Side-chain swaps in a nanobody against phosphomevalonate dehydratase

The target was an archaeal phosphomevalonate dehydratase: MAGRIIHPGNCKGPILYTEVPLLIYGGIDVSTGIILEEGHPLQGECIQDKILVFPRAKGSTVGSYTLLQVKANHQAPMAIINEHCEPIIATGVIMARIPCIDEIDIKRLKHANQLEIKEGNIMYC

The starting nanobody, numbered sequentially rather than by an antibody scheme, was: DVQLQESGGGLVQAGGSLRLSCAASGSISRFNVMGWWRQAPGKEREFVARIRKNGATKLADSVKGRFTISIDSAENTLALQMNRLKPEDTAVYYCFAIKKGLYWGQGTQVTVSS

Computed backbone of the complex, before any changes:
């Protein structure tokens, strides 16, 4: 399946999946990549080297800074797949060089364990 | 303040078992998530396992089927049972807990000899 390429890149790896919007700024520990957002289904999960799948970000417009920080600390996800990537998050993935595709029906990925992204195409592994 | 203290580390031969414990100041039932990370010499920290307040667990793929995470309410401790240990499991193991913030223990050394 394919969507809108926000930032290109090829990768293959484990999925980290949620249907709940994710708080980026204040919801992720930038030094460890651990999701801290209280009440979130992924609380306690680590985003490092995962293909991170979520519908959209929520909260503050400073989420781009969080993405830069996790990348600088070597805790960034391998790629991001969204239903909708907000402009500030798009800026963050471009600046941090994190592959990102949006306009994806993420429910089609719900049961995947591994994904490959190649030339803008998302494939089951 | 939240204080976490690991114990149970040591030297073990490949194929052996160890059980790590993490004691917390106050009741561990107050945390939404507890778990374990590890760091091998010269490598970045990696996730090992976590358990939620409702008992739901997750383990890293590298340890699935060999490690079990649990809470012992009577002892007020988090445990990590490590079976069929491999040399690549050699690391300092850190307990963590989440309520509003993220809290860490000081770590316990696990060494698996070939």
């Amino acid at each position: 399946m394919a969507g809108r390429i926000i930032h290109p890149g090829n990768c293959k790896g484990p999925i980290l999946y949620t249907e709940v919007p994710l708080l980026i700024y204040g919801g992720i520990d930038v030094s460890t990549g651990i999701i801290l957002e209280e009440g979130h289904p992924l609380q306690g999960e680590c985003i490092q080297d995962k293909i991170l799948v979520f519908p959209r970000a929520k909260g503050s417009t400073v989420g781009s800074y969080t993405l830069l920080q996790v990348k600088a600390n070597h805790q960034a996800p391998m790629a991001i797949i969204n239903e909708h990537c907000e402009p500030i998050i798009a800026t963050g993935v471009i600046m941090a060089r994190i592959p990102c595709i949006d306009e994806i029906d993420i429910k089609r990925l719900k049961h995947a364990n591994q994904l490959e992204i190649k030339e803008g195409n998302i494939m089951y592994c | 303040d939240v204080q976490l203290q690991e114990s149970g580390g040591g030297l073990v031969q490949a194929g052996g078992s160890l059980r790590l414990s993490c004691a917390a100041s106050g009741s561990i039932s107050r945390f939404n998530v507890m778990g374990w990370w590890r760091q091998a010499p010269g490598k970045e920290r990696e996730f090992v396992a976590r358990i939620r307040k409702n008992g739901a667990t997750k383990l890293a793929d590298s340890v699935k089927g060999r490690f079990t995470i649990s809470i012992d309410s009577a002892e007020n401790t988090l445990a990590l049972q490590m079976n069929r240990l491999k040399p690549e499991d050699t690391a300092v193991y850190y307990c963590f807990a989440i309520k509003k913030g993220l809290y860490w223990g000081q770590g316990t050394q696990v060494t698996v000899s070939s």

All structures and binding outcomes here were predicted by computer, not measured.

I98N+K100R: predicted binding deteriorated sharply against the starting baseline. In the binder's CDR3, I98 had rested against target L36 and Q43, while K100 only grazed target E38. The design could not be placed reliably on the target. Putting a polar amide against leucine was a plausible cause, though the two swaps were not separated.

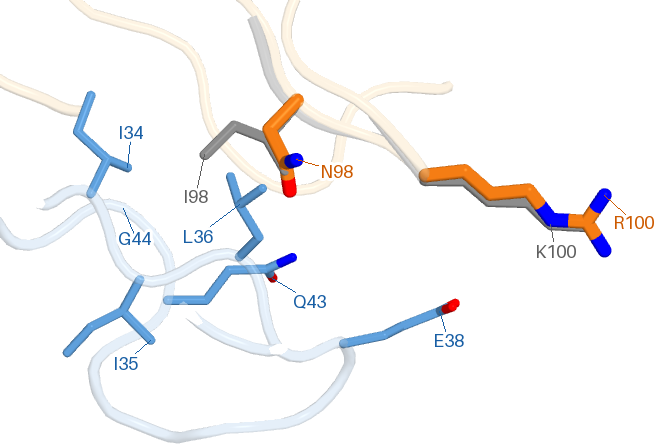
I98N+K100R overlaid on the baseline pose near target L36, E38 and Q43, with old side chains gray, new ones orange and target residues blue. Only one of the repeated predictions is pictured each time, with dashes for its possible hydrogen bonds; the text follows the consensus of the predictions, so the two can differ.

Predicted affinity for V33Q+R52H was compromised. The binder's V33, in CDR1, had lain against target Q43 and G44, and its R52, in CDR2, had hydrogen-bonded to the backbone of target P41 and Q43. No dependable pose emerged; glutamine may have been too long, or histidine too short.

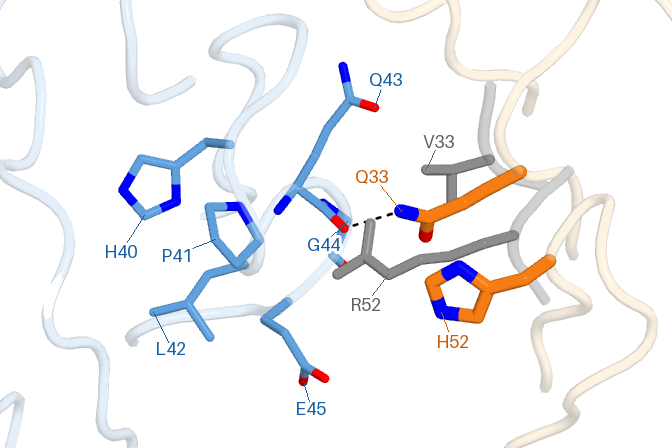
V33Q+R52H beside target P41, Q43 and G44.

K58M+K99Q was worth a look, because it left predicted binding about the same. In CDR2, methionine kept the lysine's packing against target E45 but gave up the salt bridge. In CDR3, glutamine lost a faint contact with target Q43. That salt bridge seemed dispensable here, but neither swap was kept.

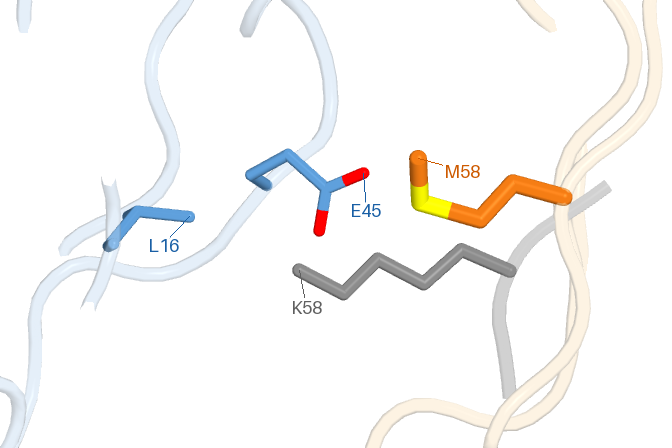
K58M beside target L16 and E45.

Modelled binding with K58Y+F96T worsened, leaving no trustworthy pose. The binder lost the lysine that paired with target E45, while F96, in CDR3, had made no stable target contact. Since losing that charge had just been tolerated, tyrosine's bulk or a structural role for F96 seemed likelier explanations.

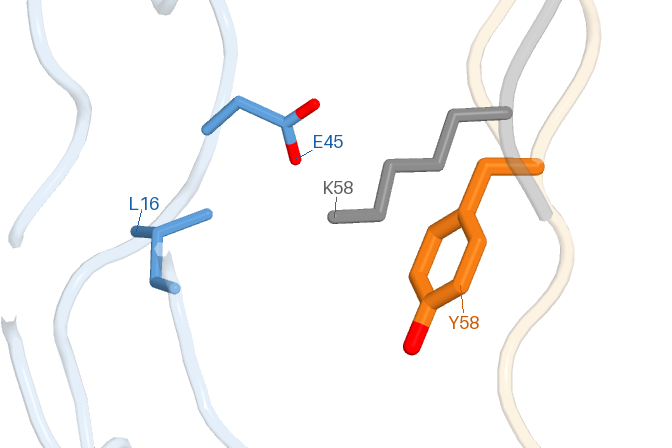
K58Y beside target L16 and E45.

Due to N32Y+I98N, the predicted interaction was severely undermined. The binder's N32, in CDR1, had only brushed target E38 and Q43. This was another design with I98N that found no convincing pose, which strengthened the suspicion that target L36 needed a nonpolar partner.

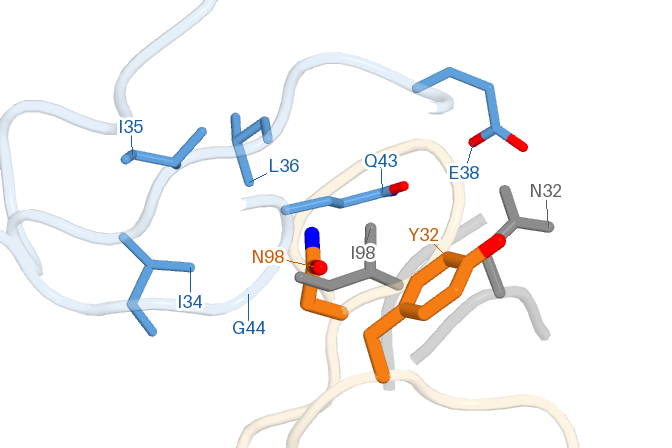
N32Y+I98N near target L36, E38 and Q43.

K58Y+L102F: computed binding fell far below the baseline. The binder's L102, in CDR3, had fitted against target D29 and I34, where a rigid ring may have been too large. The lysine facing target E45 was also gone, and without a reliable pose the blame could not be divided.

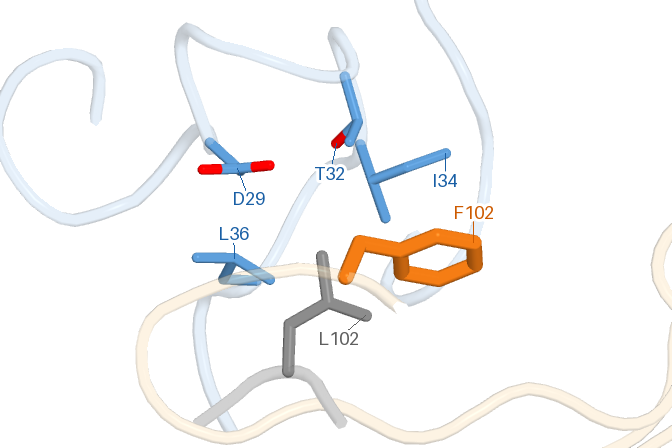
L102F among target D29, T32, I34 and L36.

Expected affinity for K58T+I98V was reduced. Threonine removed the charge and much of the reach toward target E45, and valine shortened the side chain facing target L36 and Q43 by one carbon. The binder's placement was uncertain, so contacts could not show which mattered.

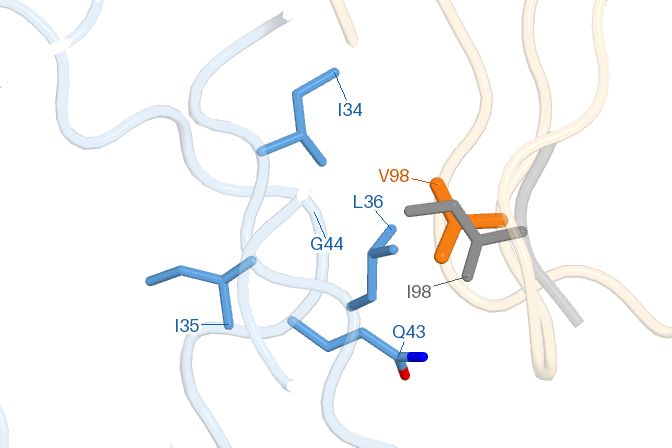
I98V near target I34, L36 and Q43.

T57I+I98V deserved attention, because it greatly improved predicted binding. Valine still lay against target L36 and Q43, and binder position 57, in CDR2, made no lasting contact before or after. Elsewhere, binder L102 gained packing against target T32, while binder K58 lost its packing against target E45. These shifts hardly explained so large a gain, though they suggested that K58T had been the previous design's liability. Both swaps entered the baseline.

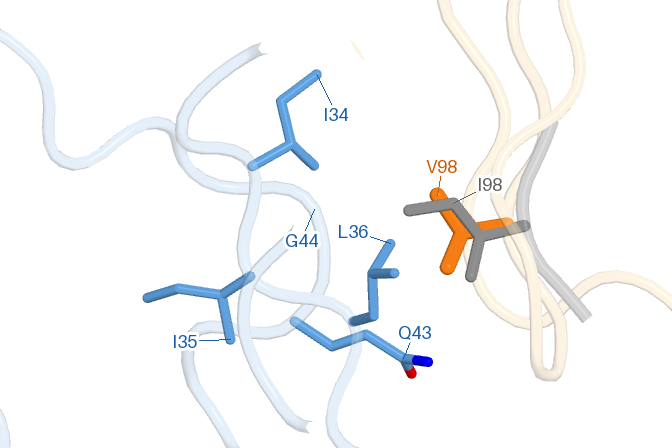
I98V facing target L36 and Q43.

Predicted binding with R50L+G101N improved. In CDR2, leucine traded a salt bridge with target E45 for a light touch on target G44. In CDR3, asparagine lost glycine's marginal contact with target L36. Binder K58 regained its packing against target E45, perhaps because fewer positive side chains crowded that carboxylate. Neither swap was tested alone, and both were carried into the baseline.

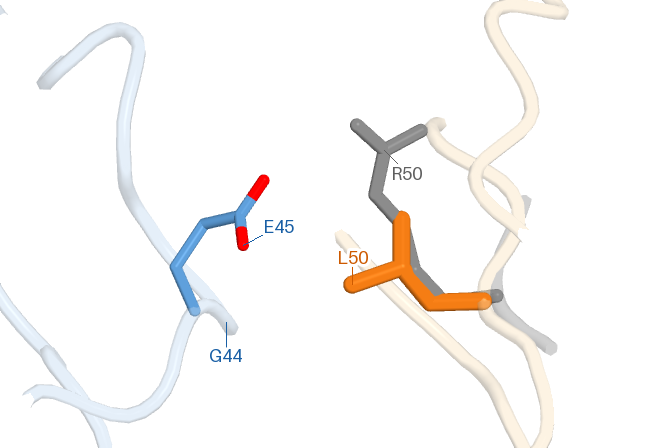
R50L beside target G44 and E45.

Owing to N32D+L102Q, the modelled interaction was badly weakened, with no reliable pose. In the new baseline, binder N32 hydrogen-bonded to target E38 and Q43, and binder L102 lay against target D29, T32 and I34. Aspartate could have repelled the glutamate, while glutamine probably made a poor partner for the isoleucine.

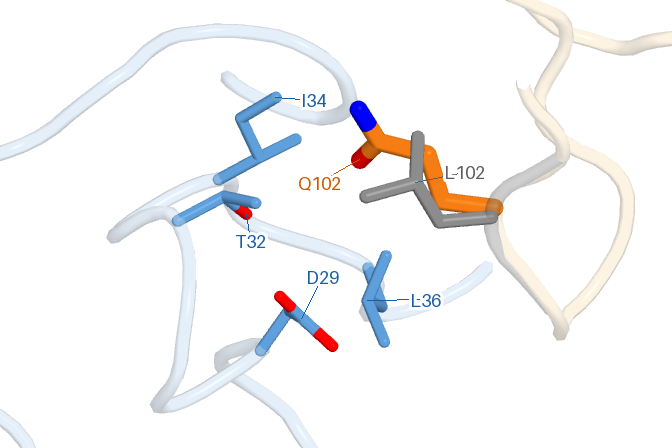
L102Q overlaid on the baseline pose near target D29, T32 and I34.

V33L+F96T: predicted binding dropped steeply from the baseline. Binder V33 had sat against target Q43 and G44, with binder F96 just reaching the same glycine. The design had no well-defined pose. Leucine may have overfilled a close fit against the backbone, or the missing ring may have left CDR3 unsupported.

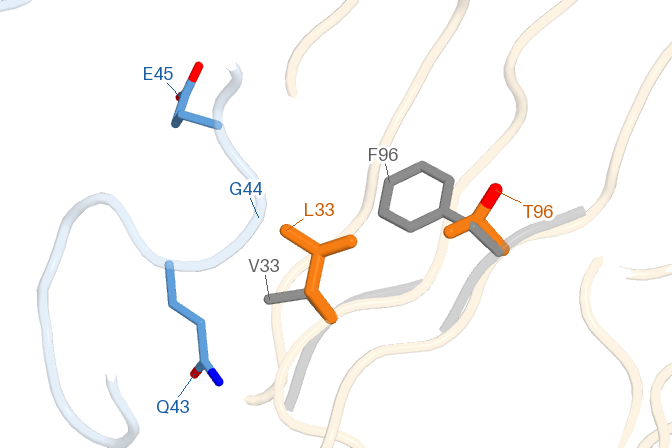
V33L+F96T overlaid on the baseline pose near target Q43, G44 and E45.

Computed affinity for R52Y+K100Y was heavily compromised. Binder R52 had hydrogen-bonded to the backbone of target P41 and Q43 and formed a salt bridge with target E45. Tyrosine kept only the Q43 bond, and binder V33 lost its packing against target G44. Binder Y100 gained packing against target E38, which apparently could not compensate.

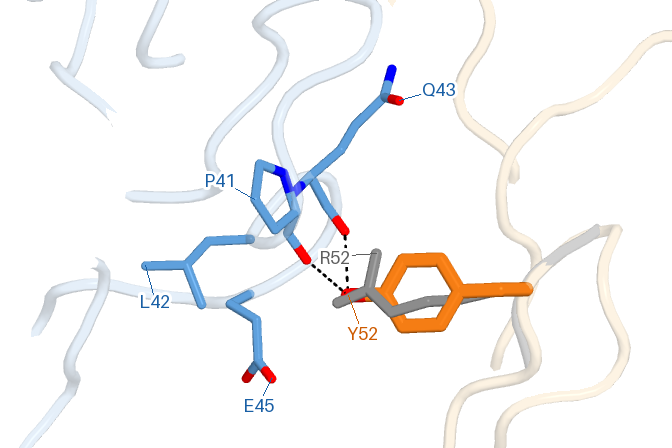
R52Y beside target P41, Q43 and E45.

L50Y+R52Y merited a look, because it strongly impaired predicted binding. One ring replaced the leucine that skimmed target G44, and another replaced the arginine that held target P41, Q43 and E45. No credible pose remained, so crowding on top of the lost arginine was only a guess.

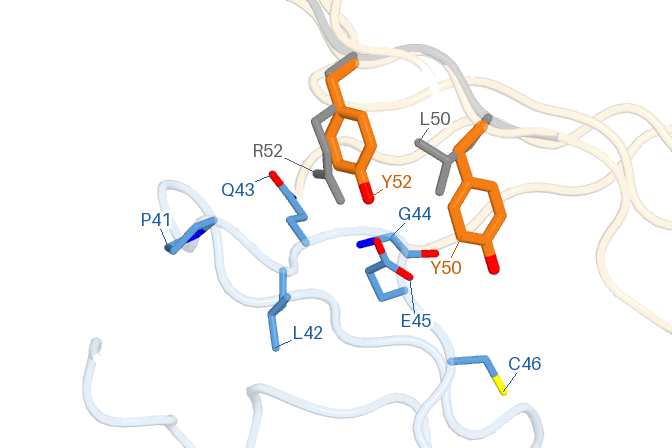
L50Y+R52Y overlaid on the baseline pose along target P41 to C46.

Modelled binding with N32G+F96Y held about level, and the baseline stayed. Glycine gave up the hydrogen bonds to target E38 and Q43, while tyrosine kept an aromatic ring and added a hydrogen bond to the backbone of target G44. Loss and gain may have cancelled, or both may have been small.

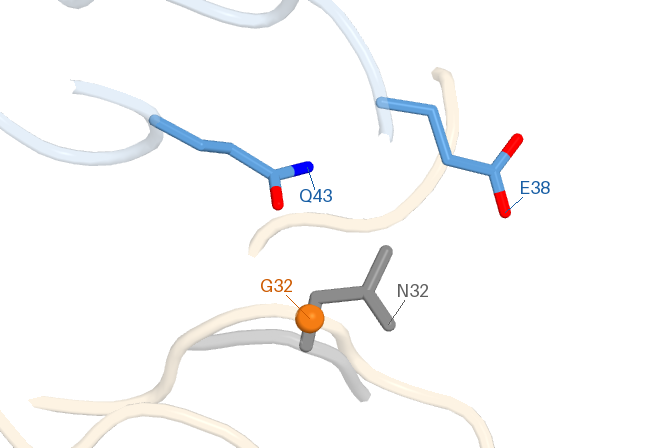
N32G beside target E38 and Q43.

Due to R52Y+K99S, the predicted interaction was undermined. Tyrosine again kept only the bond to target Q43, and binder V33 again lost target G44. Serine preserved the lysine's backbone hydrogen bond to target Q43 but not its salt bridge with target E38. The repeated pattern pointed toward the arginine, whose charged, forked tip can serve several partners at once.

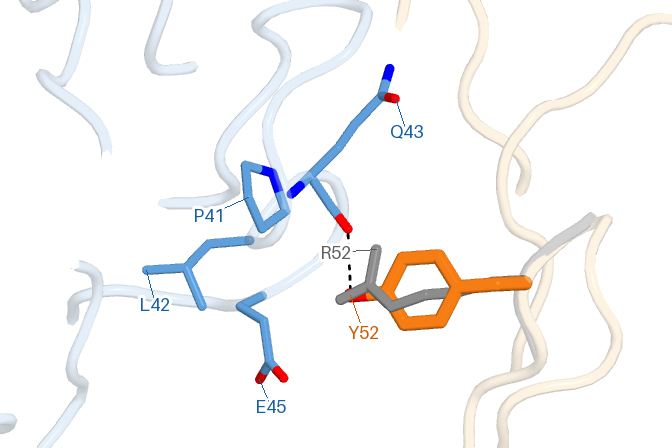
R52Y near target P41, L42, Q43 and E45.

N32T+V98Q: expected binding deteriorated greatly against the baseline, and the pose was unresolved. Threonine replaced the amide bonded to target E38 and Q43, and glutamine put a polar group where valine had met target L36. The latter echoed the I98N designs and seemed the likelier culprit.

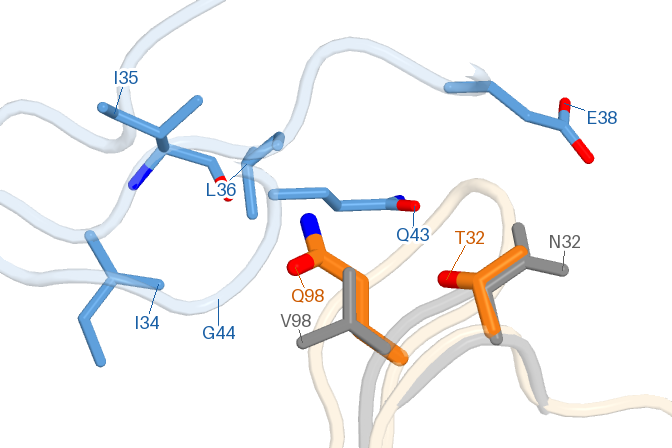
N32T+V98Q overlaid on the baseline pose near target L36, E38 and Q43.

Predicted affinity for K58R+L102G was lower. Arginine preserved both the packing and the salt bridge with target E45. Glycine, however, lost leucine's contacts with target D29, T32 and I34 and merely grazed target L36, so that missing packing probably explained the decline.

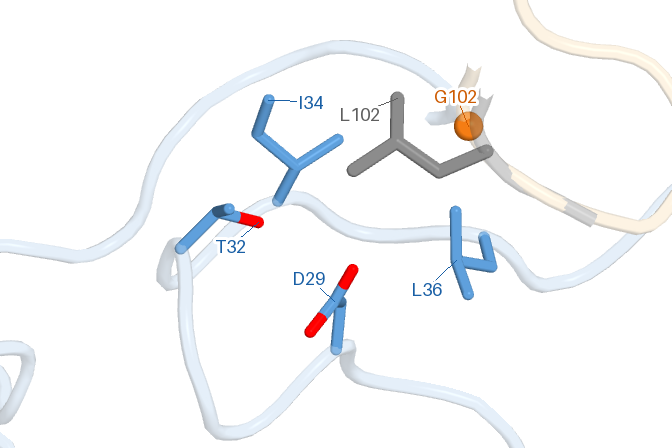
L102G among target D29, T32, I34 and L36.

V33M+F96L was notable because it severely impaired computed binding, giving no dependable pose. As with V33L+F96T, a longer side chain replaced the valine against target Q43 and G44 while the nearby aromatic ring was removed. Either change could have been responsible.

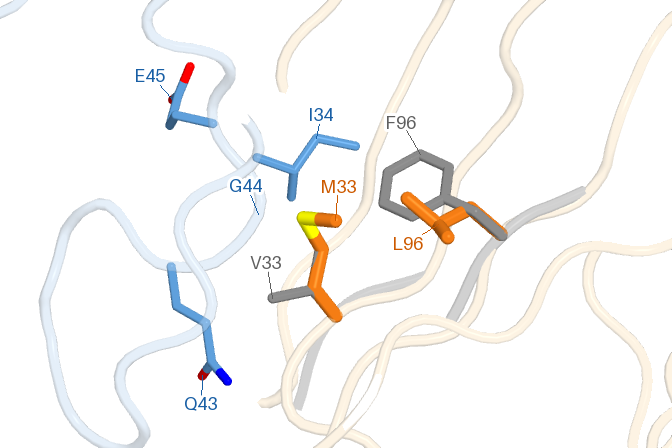
V33M+F96L overlaid on the baseline pose near target I34, Q43 and G44.

The best design overall was R50L+T57I+I98V+G101N, predicted to bind far better than the start: DVQLQESGGGLVQAGGSLRLSCAASGSISRFNVMGWWRQAPGKEREFVALIRKNGAIKLADSVKGRFTISIDSAENTLALQMNRLKPEDTAVYYCFAVKKNLYWGQGTQVTVSS

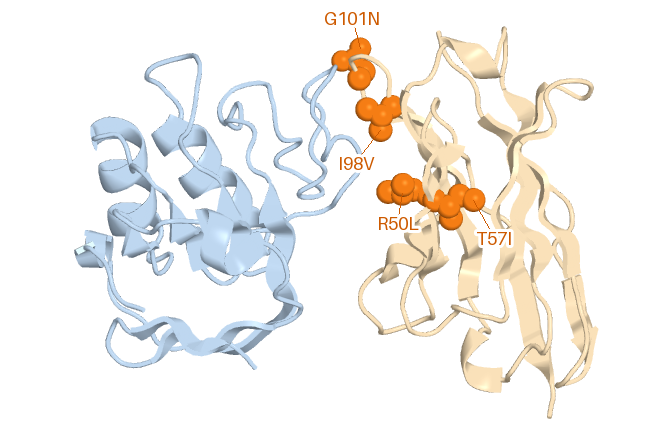
The final complex, with the target pale blue, the binder pale orange and side chains that differ from the start as orange spheres.

The predictions favored a binder that met this target's loops with two kinds of chemistry. One was nonpolar packing: binder V98 against target L36 and Q43, binder L102 against target D29, T32 and I34, and the binder's framework W37 and W104 against target I34. The other was polar pairing, with binder R52 holding target E45 and the backbone of target P41 and Q43. Binder N32 and K99 engaged target E38 and Q43, binder K58 paired with target E45, and the binder's framework R45 hydrogen-bonded to target T32 and Q75.

Favored binders kept a compact valine at 33, arginine at 52, an aromatic ring at 96, a small aliphatic residue at 98 and leucine at 102. At 58, a long flexible side chain seemed to matter more than charge, and position 50 needed no salt bridge. Predicted binding fell in designs with polar amides at 98 or 102, glycine or phenylalanine at 102, longer residues at 33, rings at 52, or no ring at 96. Because every swap came with a partner, these preferences remained inferences.